Interviewer: The target is a DUF211 domain-containing protein from a Candidatus Bathyarchaeota archaeon: MDIRIKRLVIDALKSRECSIIELSKDLCATSGTDEVNVVVTEVDAKTETIRITMLGGSINYEEVAKVVADHGATIKSIDEVNVYRLKAGLDNG

The starting binder is a nanobody: QVQLVESGGGLVQAEGSLRLSCLVSGDTISGKIMGWYRQAPGKQREFVARILSTGAIIYADSVRGRFTISKDNSKKTLYLQMGSLQPEDTAVYYCRLISGRSYWGQGTQVTVSS

Modelled complex:
């Protein structure tokens, strides 16, 4: 497959007990992921809204969604996706 | 009722090895996150190792290269092989399963003497 995801921004809802430190590390361990940033953007009585930003060479959304769900969080929306085409061979000017 | 029971702790000399086991009853462990955590006297509980549903494994820096996490889905058992043990590894070790919520075992004491 020549088209891959290099950047992904997700809005998700988590319980207050869900550790964003553990979630971030587990997300960074998914295939094709190089960096993960997680920010708490909104806090309610029992839940928190988080913005997950991921960078990588070939981010695997299926794995990402599974890790988020395993931690008891719910993906509310995919707010940004950046893709690229993997070129065959060397670039020519 | 989901229950986790740790075993395999004990007293061991520095540089020794131990293998911890965590038997889960009341649920399967396939497709779920499981991990080991530890708490030394006077300290907060800290992460040791976690195995994800994808099979990915994450270790704390302090144990990387010395500890190995694994699981046997058919036996509903999570393992921690601990090698090159040091006095700083002395703690109560806890098993954790995430299945809709977190479930914790009662803990098993590991004591490493010089």
């Amino acid at each position: 497959m020549d088209i891959r995801i290099k950047r992904l921004v997700i809005d998700a809802l988590k319980s207050r007990e869900c550790s964003i430190i553990e979630l971030s590390k587990d997300l960074c361990a998914t295939s094709g992921t190089d960096e993960v940033n997680v920010v708490v953007t909104e806090v309610d009585a029992k839940t928190e809204t988080i913005r997950i930003t991921m960078l990588g060479g070939s981010i695997n959304y299926e794995e990402v969604a599974k890790v988020v769900a395993d931690h008891g969080a719910t993906i509310k929306s995919i707010d940004e996706v950046n893709v690229y085409r993997l070129k065959a061979g060397l670039d020519n000017g | 009722q989901v229950q986790l029971v740790e075993s395999g702790g004990g007293l061991v000399q520095a540089e020794g090895s131990l293998r911890l086991s965590c038997l889960v009853s009341g649920d399967t462990i396939s497709g779920k996150i499981m991990g080991w955590y530890r708490q030394a006297p006077g300290k907060q509980r800290e992460f040791v190792a976690r195995i994800l549903s994808t099979g990915a494994i994450i270790y704390a820096d302090s144990v990387r290269g010395r500890f190995t996490i694994s699981k046997d889905n058919s036996k509903k058992t999570l393992y921690l092989q601990m090698g090159s043990l040091q006095p700083e590894d002395t703690a109560v070790y806890y098993c954790r399963l995430i299945s809709g919520r977190s479930y914790w075992g009662q803990g098993t004491q590991v004591t490493v003497s010089s």

Where do they meet?

Designer: Mostly on a helical, acidic surface of the target. Binder Arg50 forms salt bridges with target Glu22 and Asp26, binder Arg96 and Tyr37 also engage Glu22, and binder Ser53 hydrogen-bonds to target Asp70. Numbering is sequential along each chain, with no antibody scheme. All structures and effects on binding here are computed predictions, not laboratory measurements.

Interviewer: The first trial changes binder Thr54 to Val and Ser99 to Asp. What happens?

Designer: Thr54, in CDR2, rests against target Glu63, while Ser99, in CDR3, has no steady partner. The pair ranks better and becomes the parent sequence, the baseline for further changes. Val54 reaches target Glu63, Lys66 and Val67, and binder Ala56 gains target Ala29. Asp99 sits near the like-charged target Asp70, so nonpolar packing seems the likelier benefit, though neither change is isolated.

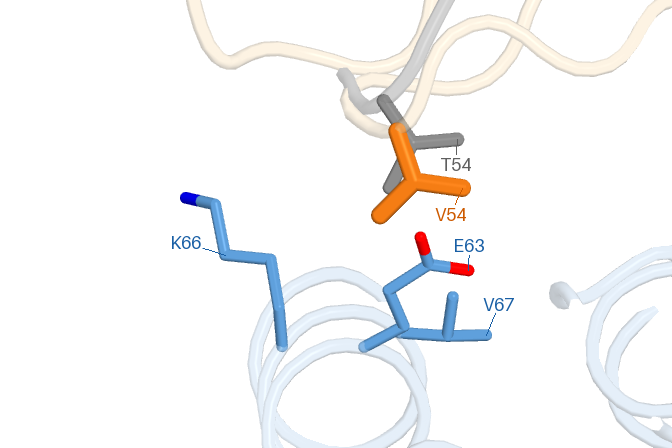
Thr54 to Val beside target Glu63, Lys66 and Val67, with the old side chain gray, the new one orange and target residues blue. Throughout, dashed lines are the polar contacts of just the one model drawn; only those that persist from model to model count as bonds in the text.

Interviewer: What about Val54 to Tyr with Gly100 to Leu?

Designer: Val54 holds that same patch, and Gly100, in CDR3, shares a backbone-to-backbone hydrogen bond with target Asp70. Predicted binding is greatly reduced, and no reliable pose emerges. Either larger side chain might crowd the interface.

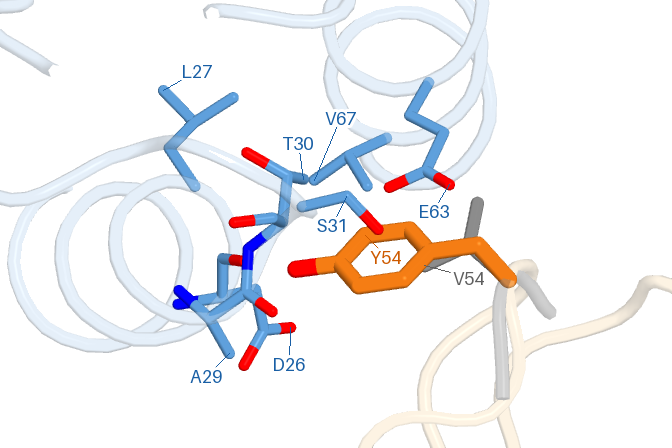
Val54 to Tyr, overlaid on the parent's pose, near target Thr30, Glu63 and Val67.

Interviewer: And Leu52 to Phe alone?

Designer: Leu52, in CDR2, lies against target Asp26. This ranks far worse, with the binder's placement uncertain. The space probably suits leucine but cannot take a rigid aromatic ring.

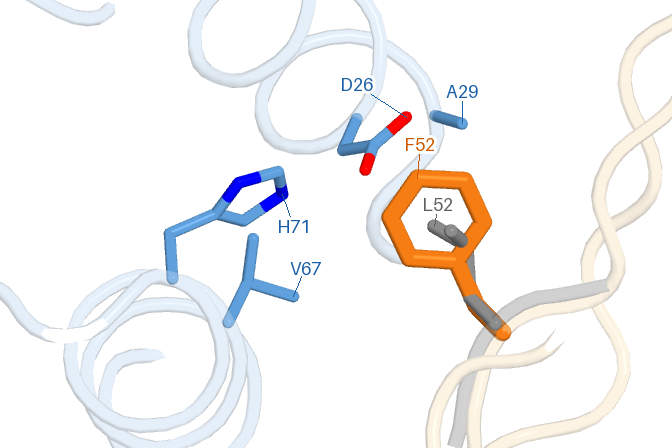
Leu52 to Phe, overlaid on the parent's pose, near target Asp26, Ala29, Val67 and His71.

Interviewer: How do Ala56 to Pro and Asp99 to Thr fare?

Designer: Ala56, in CDR2, touches target Ala29, and Asp99 neighbours target Asp70. The variant ranks far worse and has no convincing pose. Proline may distort CDR2, outweighing any relief of charge repulsion, but the effects cannot be separated.

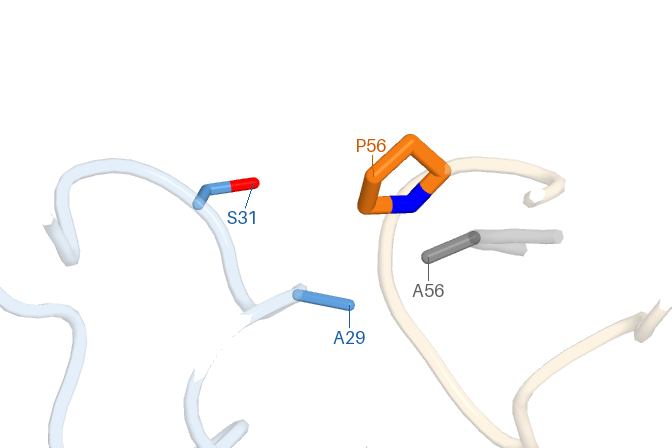
Ala56 to Pro beside target Ala29 and Ser31.

Interviewer: What comes of Ile33 to Thr with Ile58 to Leu?

Designer: Ile33, in CDR1, leans on target Asp70, and Ile58, in CDR2, on target Asp26 and Ala29. Predicted binding is improved, and both changes enter the parent sequence. Thr33 hydrogen-bonds to Asp70, while Leu58 meets target Lys25 and Asp26. Binder Ser53 and Ile98 also pick up packing against target Lys66 and Asp70, respectively. A hydroxyl plausibly suits a carboxylate better than a hydrocarbon does, although the credit belongs to the pair.

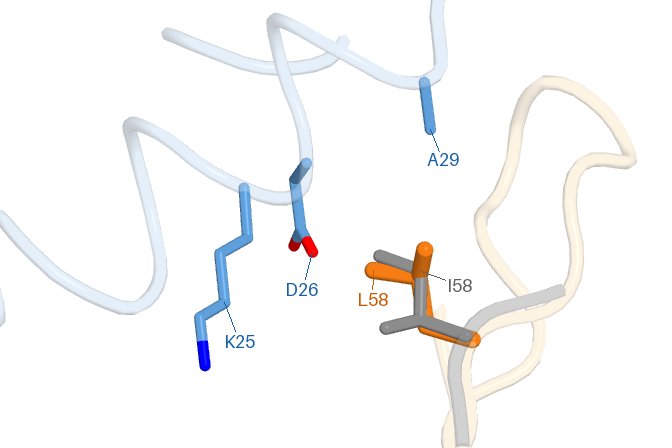
Ile58 to Leu beside target Lys25, Asp26 and Ala29.

Interviewer: Then Arg50 to Asn with Ser102 to Gly?

Designer: Arg50, in CDR2, bridges target Glu22 and Asp26, whereas Ser102, in CDR3, makes no lasting contact. The result ranks far worse. Asn50 hydrogen-bonds to Asp26, but the salt bridges vanish, binder Tyr37 loses its hydrogen bond to Glu22, and Leu58 trades its partners for target Ala29. Losing positive charge beside these acids is the likely cost.

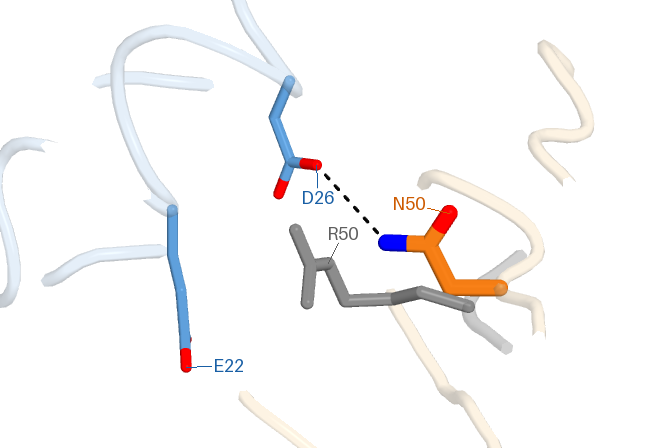
Arg50 to Asn beside target Glu22 and Asp26.

Interviewer: What do Gly31 to Pro and Val54 to Pro do?

Designer: Gly31, in CDR1, hydrogen-bonds through its backbone to target Lys66, and Val54 covers target Glu63, Lys66 and Val67. Together the changes sharply reduce predicted binding. Pro54 keeps those partners, but Pro31 has no steady contact, and binder Ser53 and Leu58 lose some packing. Proline's restricted backbone may reshape either loop.

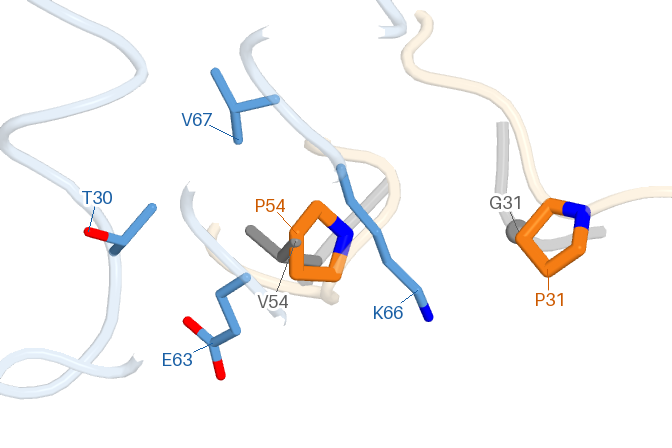
Val54 to Pro and Gly31 to Pro, with target Thr30, Glu63, Lys66 and Val67.

Interviewer: How about Arg96 to Lys with Gly100 to Leu?

Designer: Arg96, in CDR3, pairs with target Glu22, and Gly100 bonds to the backbone of target Asp70. This trial ranks far worse, without a dependable pose. Lysine keeps the charge, so the cause may be its different geometry, the added bulk at 100, or both.

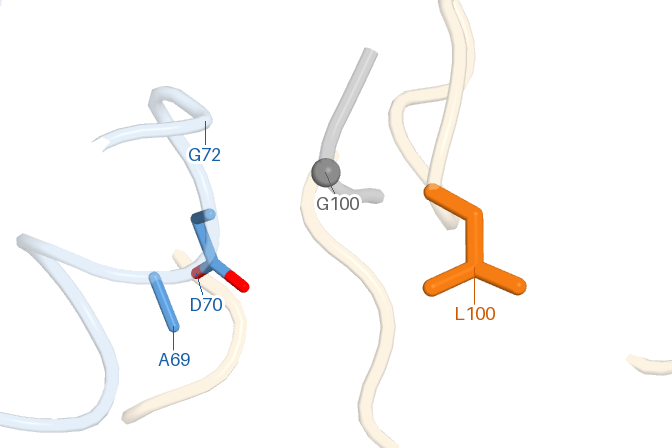
Gly100 to Leu beside target Ala69, Asp70 and Gly72.

Interviewer: And Arg50 to Ser with Ser53 to Arg?

Designer: Arg50 holds target Glu22 and Asp26, while Ser53, in CDR2, touches target Lys66 and bonds to Asp70. Predicted binding is heavily reduced, and the complex is poorly defined. An arginine at 53 probably cannot replace one at 50, and Lys66 may repel it.

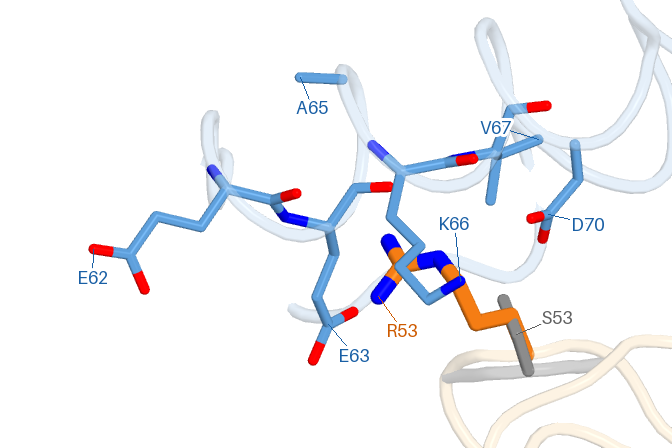
Ser53 to Arg, overlaid on the parent's pose, near target Glu63, Lys66 and Asp70.

Interviewer: What follows from Arg50 to Lys with Leu58 to Phe?

Designer: Arg50 has those same salt bridges, and Leu58 lies along target Lys25 and Asp26. The design ranks far worse, with no trustworthy placement. Lysine may fail to span the acids as arginine's broad tip does, or phenylalanine may not fit.

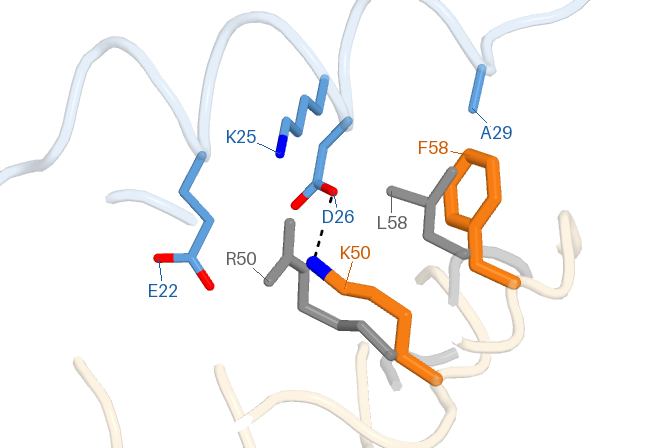
Leu58 to Phe and Arg50 to Lys, with target Glu22, Lys25, Asp26 and Ala29.

Interviewer: And Ser53 to Trp with Gly100 to Asn?

Designer: Both original residues hydrogen-bond to target Asp70. Replacing them reduces predicted binding by a wide margin. There is no clear pose to interpret, but room around Asp70 may be limited.

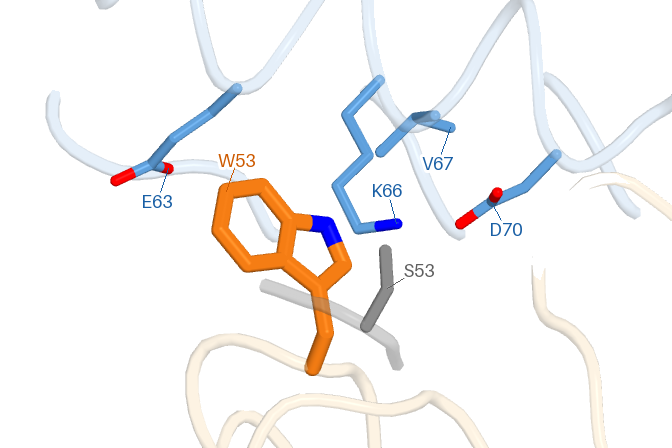
Ser53 to Trp beside target Glu63, Lys66, Val67 and Asp70.

Interviewer: What does Ile98 to Leu do by itself?

Designer: Ile98, in CDR3, contacts target Asp70. The change ranks better and joins the parent sequence. Leu98 keeps Asp70 and adds target His71. Moving the branch farther from the backbone apparently lets an equally sized side chain cover more surface.

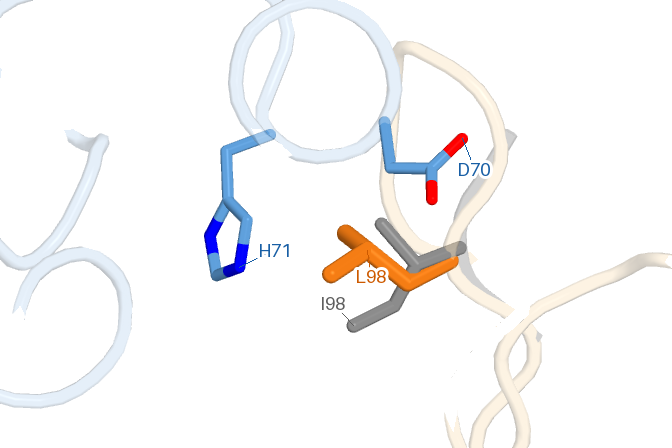
Ile98 to Leu beside target Asp70 and His71.

Interviewer: And Ser53 to Asn alone?

Designer: Ser53 sits against target Lys66 and bonds to Asp70. Predicted binding is reduced. Yet Asn53 retains both interactions, adding packing against Asp70 and a hydrogen bond to the Lys66 backbone. The contacts do not explain this result.

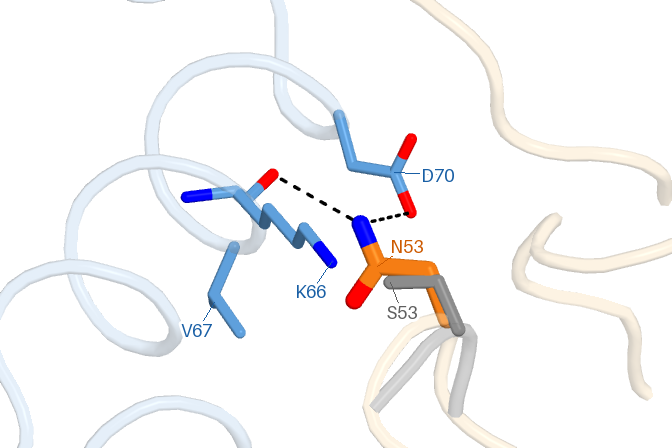
Ser53 to Asn beside target Lys66, Val67 and Asp70.

Interviewer: How does Leu98 to Val with Gly100 to Ile compare?

Designer: Leu98 covers target Asp70 and His71, and Gly100 has its backbone bond to Asp70. Against the parent sequence, this ranks far worse. Val98 only grazes Asp70, and Ile100 meets target Gly72 but lacks the backbone bond. Binder Asp99 also leaves Asp70's vicinity, suggesting that CDR3 shifts away.

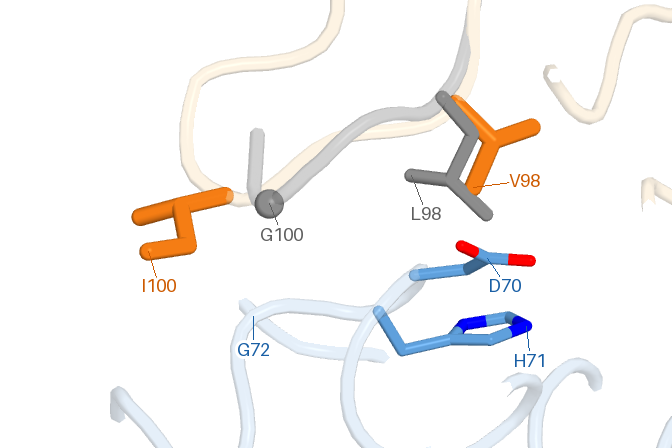
Gly100 to Ile and Leu98 to Val near target Asp70, His71 and Gly72, with the parent overlaid on the new pose.

Interviewer: What about Arg50 to Val with Val54 to Ile?

Designer: Arg50 pairs with target Glu22 and Asp26, and Val54 contacts target Glu63, Lys66 and Val67. The combination ranks worse. Ile54 adds target Thr30, but Val50 has no stable partner, and binder Tyr37, Ala56 and Leu58 lose packing. The extra contact probably cannot repay the missing salt bridges.

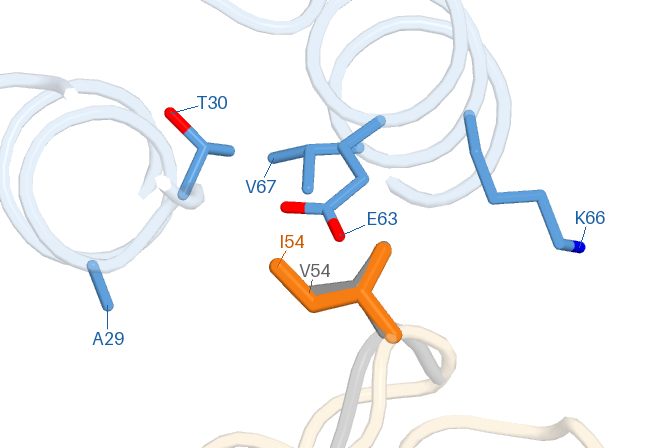
Val54 to Ile beside target Thr30, Glu63, Lys66 and Val67.

Interviewer: And Ala56 to Arg with Leu58 to Asp?

Designer: Ala56 meets target Ala29, and Leu58 meets target Lys25 and Asp26. Predicted binding is much reduced, leaving the pose unresolved. Arginine may be too large there, and aspartate may be repelled by Asp26.

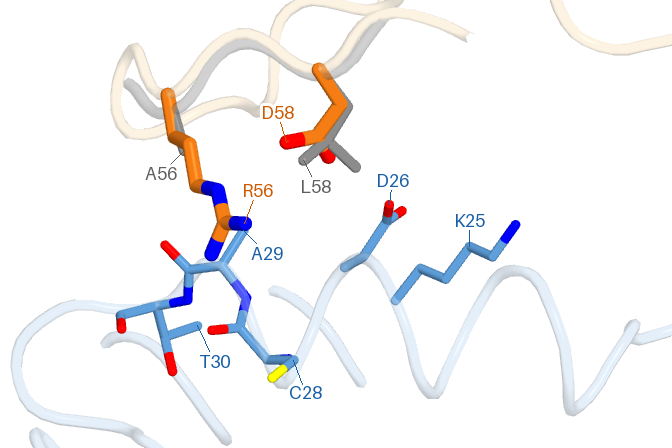
Ala56 to Arg and Leu58 to Asp, overlaid on the parent's pose, near target Lys25, Asp26 and Ala29.

Interviewer: Which design ranks best overall?

Designer: The one carrying Ile33 to Thr, Thr54 to Val, Ile58 to Leu, Ile98 to Leu and Ser99 to Asp. It ranks far better than the start, with a confidently predicted interface.

Its sequence is: QVQLVESGGGLVQAEGSLRLSCLVSGDTISGKTMGWYRQAPGKQREFVARILSVGAILYADSVRGRFTISKDNSKKTLYLQMGSLQPEDTAVYYCRLLDGRSYWGQGTQVTVSS

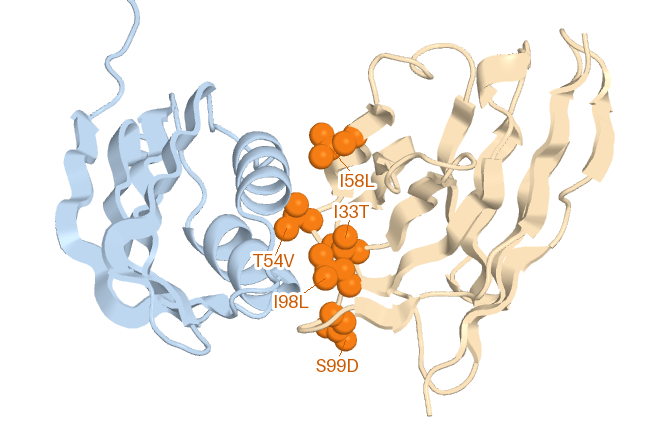
The final complex, with the target pale blue, the binder pale orange and side chains that differ from the start as orange spheres.

Interviewer: What does this target want from a binder?

Designer: The predictions favor binder Arg50 facing target Glu22 and Asp26, with Arg96 and Tyr37 also holding Glu22. Around target Asp70, they favor hydrogen bonds from small binder residues: Thr33, Ser53 and the Gly100 backbone. Modest nonpolar side chains supply the packing, at binder Leu52, Val54, Ala56, Leu58 and Leu98. Asp99 is carried along without evidence that it helps.

Single changes give the clearest preferences: leucine over phenylalanine at 52, serine over asparagine at 53, and leucine over isoleucine at 98. Paired changes argue more tentatively against replacing Arg50 or Gly100, putting proline in CDR1 or CDR2, and placing aromatic or charged side chains at CDR2's compact contact positions.